Engineer: How does an antibody grip a small helical surface where greasy side chains sit among charged ones and exposed loop backbone? The target is a Ner winged helix-turn-helix DNA-binding domain-containing protein from Erythrobacteraceae.

Target: MEQHDHIKWLLRTKGTSLSEIAKSLGLSPTGVTQVSKGRARSKRVENAIAEATGLKPSQLWPEKYPQHAETN

Starting Fv, heavy chain (HC, VH) and light chain (LC, VL): VH: QVQLQQPGAELVKPGASVKLSCKASGYTFTRYLTHWVKQRPGRGLEWIGRINNGNGRTAYNEKFKSKATLQVDKPSSTAYMQLSSLTSEDSAVYYCARESLFTPNPMDYWGQGTTLTVSS VL: QAVVTQESALTTSPGETVTLTCRSSTGAVTYNNLANWVQEKPDHLFTGLIGGTSNRVPGVPARFSGSLIGDKAALTITGGQTEDEAIYFCALRYNIGLVFGGGTKLTVL

The two are predicted to dock like this:
Amino acid sequence: MEQHDHIKWLLRTKGTSLSEIAKSLGLSPTGVTQVSKGRARSKRVENAIAEATGLKPSQLWPEKYPQHAETN
Amino acid sequence: QVQLQQPGAELVKPGASVKLSCKASGYTFTRYLTHWVKQRPGRGLEWIGRINNGNGRTAYNEKFKSKATLQVDKPSSTAYMQLSSLTSEDSAVYYCARESLFTPNPMDYWGQGTTLTVSS
Amino acid sequence: QAVVTQESALTTSPGETVTLTCRSSTGAVTYNNLANWVQEKPDHLFTGLIGGTSNRVPGVPARFSGSLIGDKAALTITGGQTEDEAIYFCALRYNIGLVFGGGTKLTVL
Repeated sequence: MEQHDHIKWLLRTKGTSLSEIAKSLGLSPTGVTQVSKGRARSKRVENAIAEATGLKPSQLWPEKYPQHAETN
Repeated sequence: QVQLQQPGAELVKPGASVKLSCKASGYTFTRYLTHWVKQRPGRGLEWIGRINNGNGRTAYNEKFKSKATLQVDKPSSTAYMQLSSLTSEDSAVYYCARESLFTPNPMDYWGQGTTLTVSS
Repeated sequence: QAVVTQESALTTSPGETVTLTCRSSTGAVTYNNLANWVQEKPDHLFTGLIGGTSNRVPGVPARFSGSLIGDKAALTITGGQTEDEAIYFCALRYNIGLVFGGGTKLTVL
């Protein structure tokens, strides 16, 4: 399962979505989706997704956080 | 200060319906989920369901799907759970608890519970 | 139907470290189960301690920590105190629902 699909599932368990996170941040849904897929970087969006899913950014995007993923 | 206020007790007859309330204060209601939890006398907790206070979307434990209906009233910051077709099996303490939509917090604050007694 | 299992009772002493565990009938507990730990004190006083396996609720004392140990979620109390005497429930997330364990009564003597 791709991590983006997992993120969408976790948000659904809270009755929310990436679109709702984008709205709360004042950002486009497209931009937030690209960050979720790991195709773009934004600390602000990454932290918002991590908080809403209950996971750390290093657990969601291990390749983007090398200090936390060095044993992969 | 964060509070979830619930009535202390409800006494109802078998076959009736009841609507339990959970009035929130001290936080931005629409940024939270409200969970409902059943505790049978003695011990144990059963998750009934949750509602997103901002958009009204619900999820239920399948066991309670035909028993419970969750609603919110945003202007009064109050969550409701209606229980239908009451039997003695529904006698329990019922809690509401909040969960943040936007932080990794658990169900951090709980109401004190409503003791529901279903009696002839 | 998933069953979540906890020790029914544990005893510790002030200053000691105790670990409570939370097992899933469906297999190993992972971070995706978003383990939650909740404390119940007398008069139905429930408070959340840990969410998302290891994220401490603001204001919860640092002696409470959450982790995965082997196949289970764990709540560790490092340097336990007499006020930590309580019942501790874990909850595991499956799909969009939660399943609570039976609770662990912790006695501090």

Analyst: It has to bury the greasy groups without stranding the polar ones. Every structure and binding change here is a computational prediction, not an observation. Numbering runs sequentially along each chain, and residues without HC or LC are the target's. The best design so far is the template; the starting one has no reliable docking position.

Engineer: Is the antibody predicted to bind better or worse with serine in place of HC Asn53, aspartate in place of HC Pro106, glutamine in place of LC Asn33 and leucine in place of LC Gly97?

Analyst: Worse, the model suggests, so the template stays. Neither version docks convincingly, leaving no contacts to explain the difference.

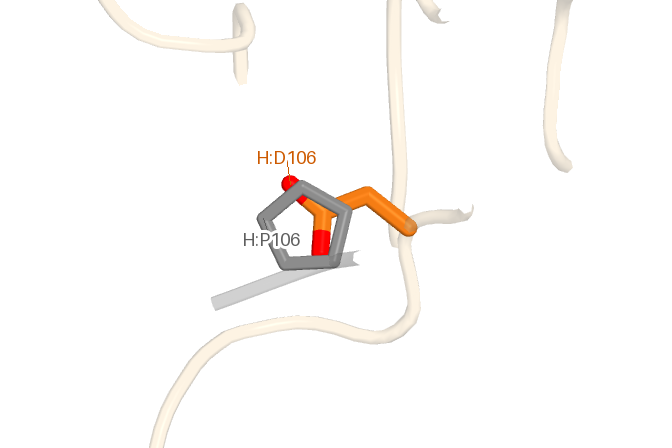
Aspartate in place of HC Pro106, with no target residue close enough to draw; close-ups show old side chains gray, new ones orange and target residues blue. In every panel, a dashed line is a polar contact in that particular model; the text follows the consensus of the predictions, so the two can differ.

Engineer: Is a variant with isoleucine in place of HC Leu101, alanine in place of HC Pro104 and leucine in place of LC Asn32 expected to bind more tightly than the template?

Analyst: Yes, more tightly in the prediction, and it becomes the template. A definite binding mode appears. LC Leu32, in CDR-L1, rests against helical His6 and Leu10. In CDR-H3, HC Ile101 touches Thr16 and hydrogen-bonds through its backbone to Lys14, while HC Ala104 meets Gly54 and pairs backbones with Glu51. Alanine has the amide hydrogen that proline lacks, which may help, though the edits share the credit.

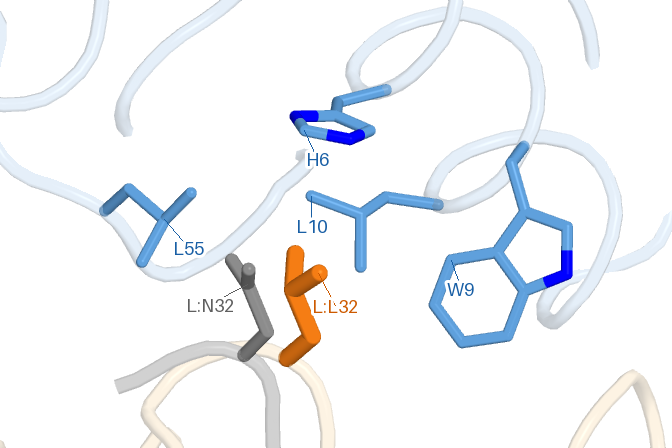
Leucine in place of LC Asn32, with target His6, Trp9, Leu10 and Leu55.

Engineer: Does modelled binding get worse or better with leucine in place of HC Arg50, valine in place of HC Ser100 and phenylalanine in place of LC Asn95?

Analyst: Worse, by the prediction, so none is kept. In the template, HC Arg50 hydrogen-bonds to the backbone of Arg12 and Thr13, HC Ser100's backbone bonds to Lys14, and LC Asn95 grazes Trp9 and Thr13. The variant has no dependable placement. Leucine cannot supply arginine's bonds, which is one possible cause.

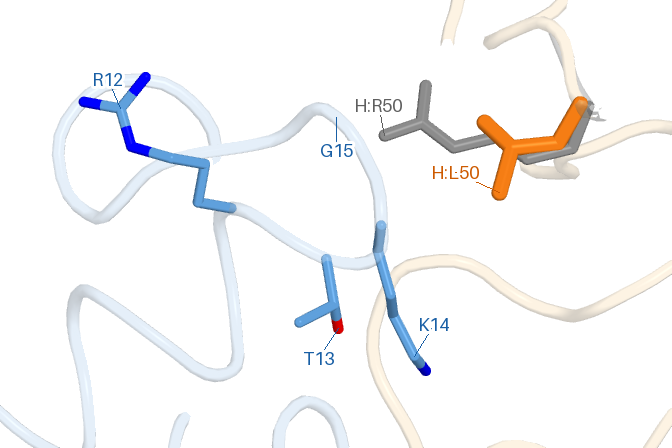
Leucine in place of HC Arg50, overlaid on the template's pose, with target Arg12, Thr13, Lys14 and Gly15.

Engineer: Would the predicted fit improve or suffer with isoleucine in place of LC Leu34 and proline in place of LC Ala35?

Analyst: It improves, as modelled, and both carry forward. LC Ile34 leans on Leu10 as leucine does, LC position 35 has no lasting contact either way, and LC Ile96 loses its packing on Thr13. The contacts don't explain the gain; proline might stiffen CDR-L1.

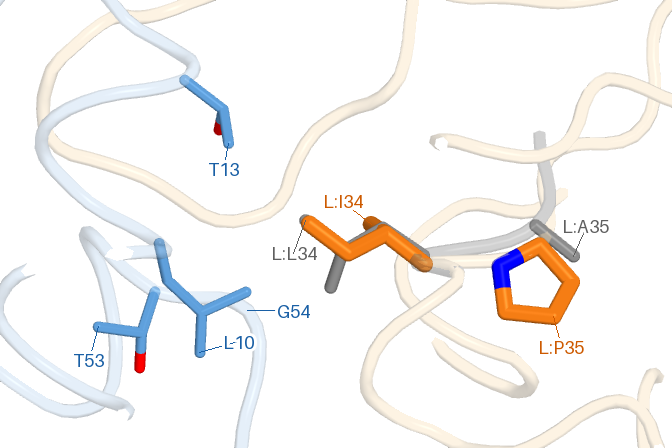
Isoleucine in place of LC Leu34 and proline in place of LC Ala35, with target Leu10, Thr13, Thr53 and Gly54.

Engineer: Is computed binding tighter with phenylalanine in place of HC Asn55, glycine in place of HC Ile101, leucine in place of HC Phe102 and tyrosine in place of LC Leu32?

Analyst: No, it is predicted to be far weaker, and the template stands. The docking becomes uncertain. These edits disturb HC Asn55's bond to the Gly15 backbone, HC Ile101's hold on Lys14 and Thr16, HC Phe102's contact with Ser24 and LC Leu32's fit against His6 and Leu10, so the blame can't be assigned.

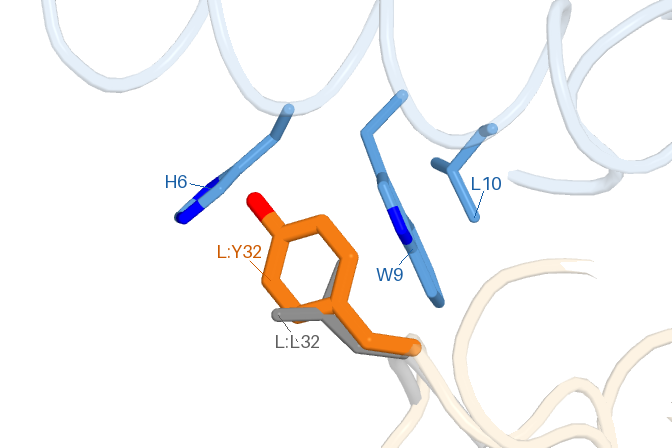
Tyrosine in place of LC Leu32, overlaid on the template's pose, with target His6, Trp9 and Leu10.

Engineer: Is the prediction worse or better with phenylalanine in place of HC Leu33, aspartate in place of HC Glu99, tyrosine in place of LC Arg93 and glutamine in place of LC Gly97?

Analyst: Better, the model predicts, making this the template. HC Glu99 only brushes Lys14, whereas the shorter aspartate forms a salt bridge, presumably by placing its charge better. HC Phe33 covers Gly15 as well as Lys14. LC Tyr93 settles on Thr13, which arginine hardly reaches, and LC position 97 still has no steady contact. Elsewhere, LC Tyr31 engages His6 and Leu10, and HC Phe102 reaches Glu20. HC Arg50 loses its backbone bonds and Lys14 packing, so those appear dispensable here.

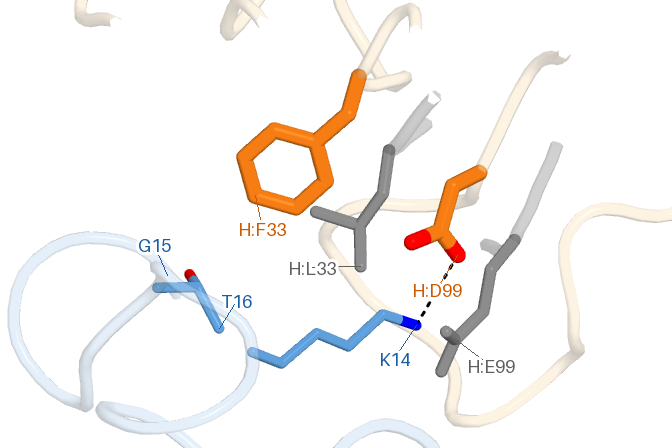
Phenylalanine in place of HC Leu33 and aspartate in place of HC Glu99, with target Lys14, Gly15 and Thr16.

Engineer: Is the antibody expected to bind better or worse with asparagine in place of HC Ser100, isoleucine in place of HC Thr103, lysine in place of LC Leu32 and glutamate in place of LC Tyr93?

Analyst: Far worse in the model, with no credible docking, so all are dropped. Both original HC residues bond to Lys14 through their backbones. LC Leu32 lies on Trp9 and Leu10, and LC Tyr93 on Thr13. Putting charges at those packing positions may cost too much, since burial strips away their water.

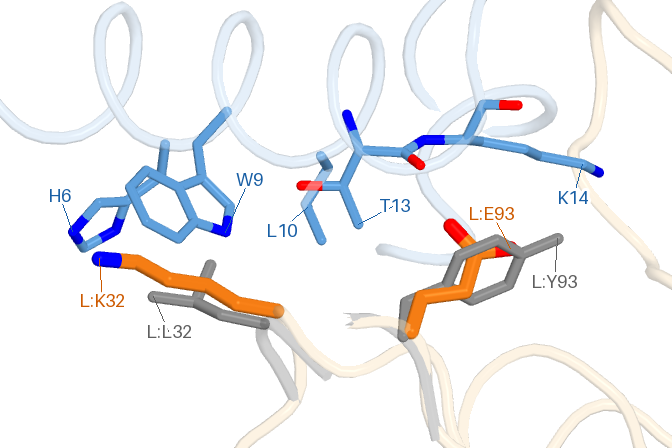
Lysine in place of LC Leu32 and glutamate in place of LC Tyr93, overlaid on the template's pose, with target His6, Trp9, Leu10, Thr13 and Lys14.

Engineer: Do glycine in place of LC Leu32, arginine in place of LC Tyr93 and glycine in place of LC Ile96 tighten the modelled binding?

Analyst: No, predicted binding is much looser, and the template holds. No clear binding mode remains. Glycine removes the side chain covering Trp9 and Leu10, tyrosine's ring leaves Thr13, and LC Ile96's light touch on Arg12 and Thr13 goes too. Lost packing is a plausible cause.

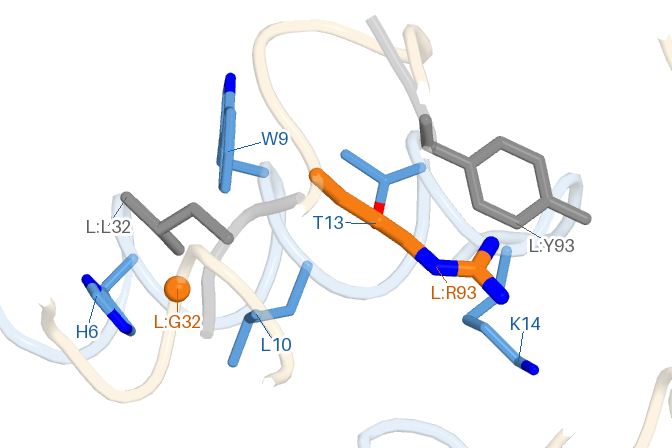
Glycine in place of LC Leu32 and arginine in place of LC Tyr93, with target His6, Trp9, Leu10, Thr13 and Lys14.

Engineer: Does predicted binding get worse or better with histidine in place of HC Ser100, leucine in place of HC Phe102 and methionine in place of LC Asn33?

Analyst: Better, according to the model, and this becomes the template. HC His100 keeps the backbone bond to Lys14. HC Leu102 still packs against helical Glu20 and Ile21, but gives up Ser24 and a backbone pairing with Ala52. LC position 33 has no steady contact before or after, while LC Leu32 picks up His6. The contacts only partly explain the gain.

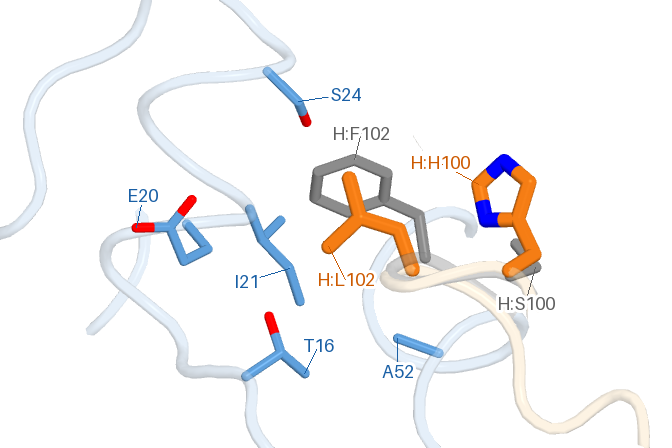
Leucine in place of HC Phe102 and histidine in place of HC Ser100, with target Thr16, Glu20, Ile21, Ser24 and Ala52.

Engineer: Would the design fare better or worse with asparagine in place of LC Leu32 and aspartate in place of LC Asn95?

Analyst: Worse, as computed, so neither stays. LC Asp95 turns a faint contact into a salt bridge with Arg12 and packs on Trp9. But LC Asn32, though still against Trp9 and Leu10, loses His6 and the backbone bond to Trp9. LC Tyr31 loses its His6 bond and Leu10 packing, and LC Asn55 its Gly54 packing. The new bridge seemingly cannot repay those losses.

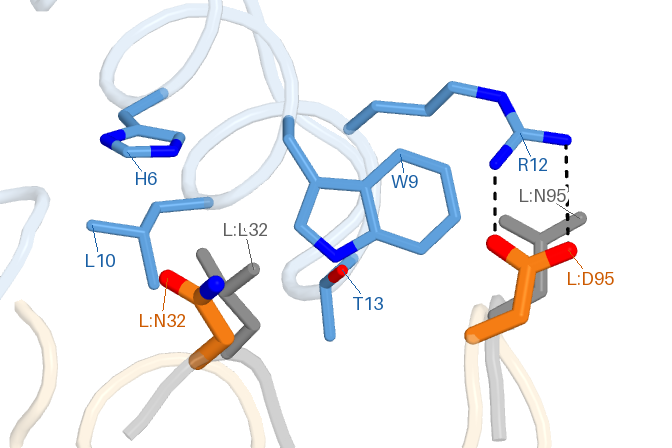
Asparagine in place of LC Leu32 and aspartate in place of LC Asn95, with target His6, Trp9, Leu10, Arg12 and Thr13.

Engineer: Is it predicted to bind more tightly with valine in place of HC Thr103 and alanine in place of LC Gly52?

Analyst: No, far less tightly in the prediction, so the template remains. HC Thr103 bonds through its backbone to Lys14 and rests on Glu51, and LC Gly52 skims Gly54. The variant has no trustworthy placement. Valine resembles threonine in shape, so the missing hydroxyl may matter, or alanine's methyl may crowd the interface.

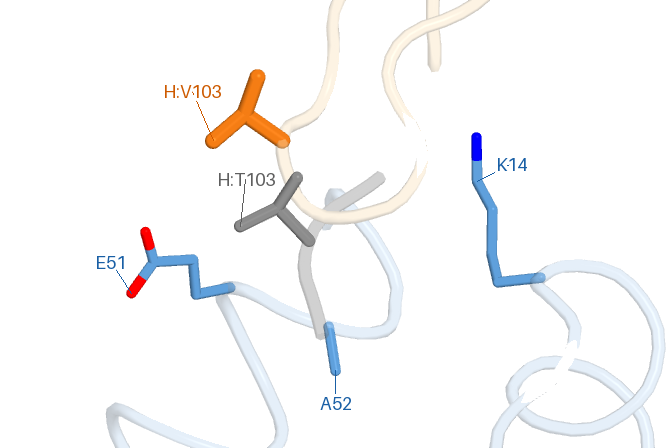
Valine in place of HC Thr103, with target Lys14, Glu51 and Ala52.

Engineer: Is computed binding worse or better with histidine in place of HC Leu102, leucine in place of LC Tyr31 and isoleucine in place of LC Leu32?

Analyst: Much worse, the model says, and they are discarded. HC His102 keeps Glu20 and adds hydrogen bonds to Thr16 and the Ala52 backbone, but leaves Ile21. LC Leu31 loses tyrosine's bond and packing with His6 and only grazes Leu10 and Leu55. LC Ile32 loses His6 and the backbone bond to Trp9. The new polar contacts apparently cannot offset these losses.

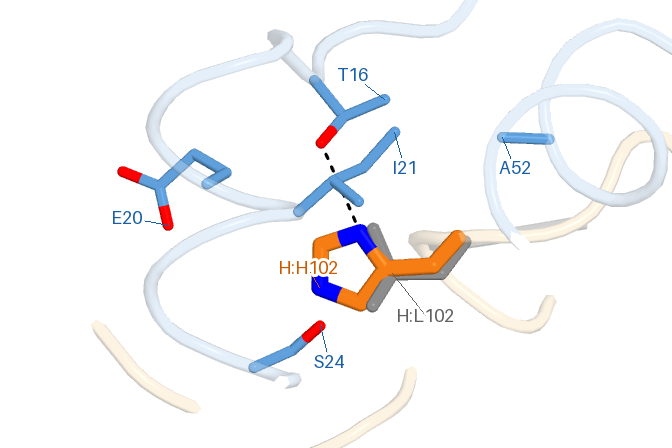
Histidine in place of HC Leu102, with target Thr16, Glu20, Ile21, Ser24 and Ala52.

Engineer: Would it be predicted to bind better or worse with tryptophan in place of HC Arg50, phenylalanine in place of LC Tyr93 and threonine in place of LC Ile96?

Analyst: Far worse by prediction, with no settled docking, so nothing changes. In the template, HC Arg50 only skirts Thr13, Lys14 and Gly15, and LC Ile96 skirts Arg12 and Thr13, while LC Tyr93 packs on Thr13. Tryptophan may be too bulky, or tyrosine's hydroxyl may matter; the contacts can't decide.

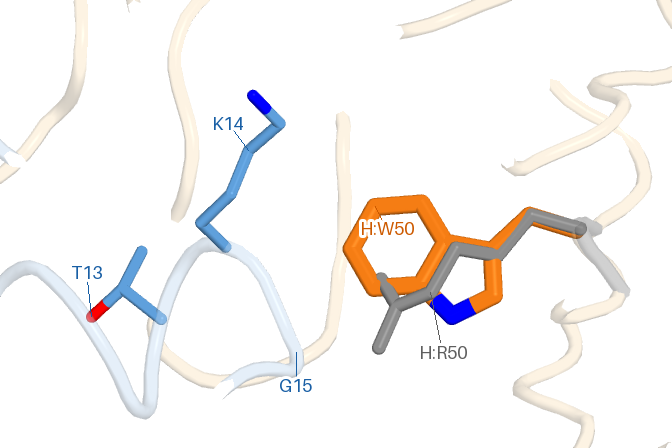
Tryptophan in place of HC Arg50, overlaid on the template's pose, with target Thr13, Lys14 and Gly15.

Engineer: Do glutamate in place of HC Asp99 and isoleucine in place of HC Leu102 give tighter predicted binding?

Analyst: No, much weaker binding is expected, and both are dropped. The Lys14 salt bridge survives, but HC Ile102 leaves Glu20 and Ile21 and merely brushes Glu51 and Ala52. HC Phe33 loses Gly15 and LC Asn55 its Gly54 packing, although HC Arg50 gains a bond to the Thr13 backbone and HC Ala104 touches Gly54. Even conservative edits seem able to shift the fit.

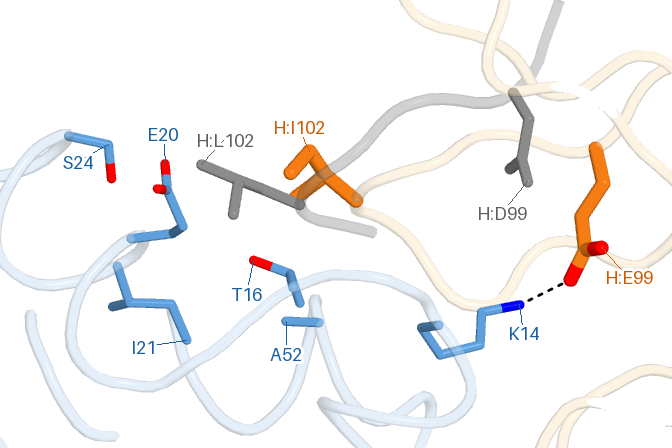
Isoleucine in place of HC Leu102 and glutamate in place of HC Asp99, with target Lys14, Thr16, Glu20, Ile21, Ser24 and Ala52.

Engineer: Does expected binding get worse or better with leucine in place of HC Phe33, serine in place of HC Leu102, isoleucine in place of LC Leu32 and serine in place of LC Gly52?

Analyst: Far worse, as modelled, so the template stays. HC Leu33 loses Gly15, HC Ser102 trades Glu20 and Ile21 for Glu51, and LC Ile32 keeps its packing but not its bond to Trp9. HC Ala104's pairing with Glu51 goes, as does packing by LC Tyr31 on Leu10 and LC Asn55 on Gly54. LC Ser52, HC Arg50 and HC Asn55 gain hydrogen bonds to target backbone, apparently too little compensation.

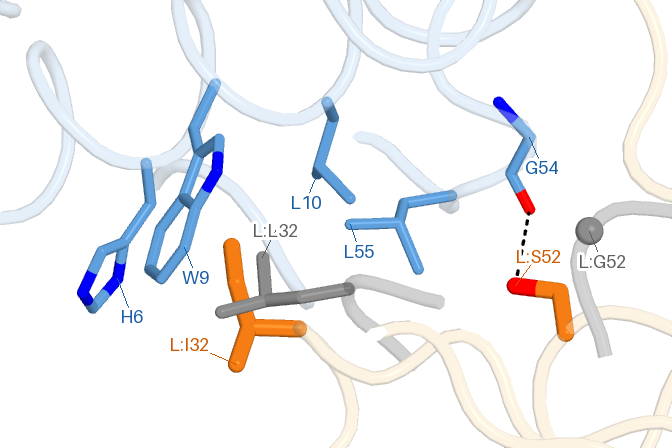
Isoleucine in place of LC Leu32 and serine in place of LC Gly52, with target His6, Trp9, Leu10, Gly54 and Leu55.

Engineer: Which design is best overall?

Analyst: The template from the trial that brings in HC His100, HC Leu102 and LC Met33. It has a confidently modelled interface and is predicted to bind far better than the start.

Its sequence: VH: QVQLQQPGAELVKPGASVKLSCKASGYTFTRYFTHWVKQRPGRGLEWIGRINNGNGRTAYNEKFKSKATLQVDKPSSTAYMQLSSLTSEDSAVYYCARDHILTANPMDYWGQGTTLTVSS VL: QAVVTQESALTTSPGETVTLTCRSSTGAVTYLMIPNWVQEKPDHLFTGLIGGTSNRVPGVPARFSGSLIGDKAALTITGGQTEDEAIYFCALYYNIQLVFGGGTKLTVL

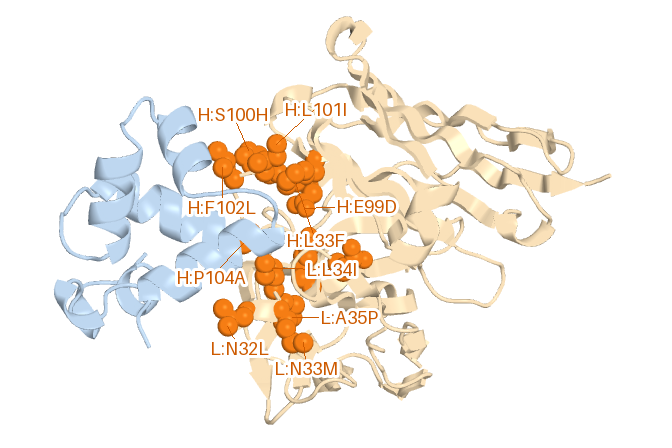
The whole final complex, target pale blue and binder pale orange, with side chains that differ from the start as orange spheres.

Engineer: So what does this target want?

Analyst: The predictions favor nonpolar cover for the helix bearing His6, Trp9, Leu10 and Thr13, supplied by LC Tyr31, Leu32, Ile34 and Tyr93, with LC Tyr31 also hydrogen-bonding to His6. Lys14 suits a short acid at HC 99, an aromatic ring at HC 33 and backbone bonds from HC His100 and Thr103. HC Leu102 covers Glu20 and Ile21, HC Ala104 pairs backbones with Glu51, and LC Asn55 bonds to the Gly54 backbone.

They disfavor variants that replace LC Leu32 or Tyr93, enlarge LC Gly52, remove HC Thr103's hydroxyl, or trade packing for extra polar bonds. Because the edits come in groups, each of these preferences is an inference.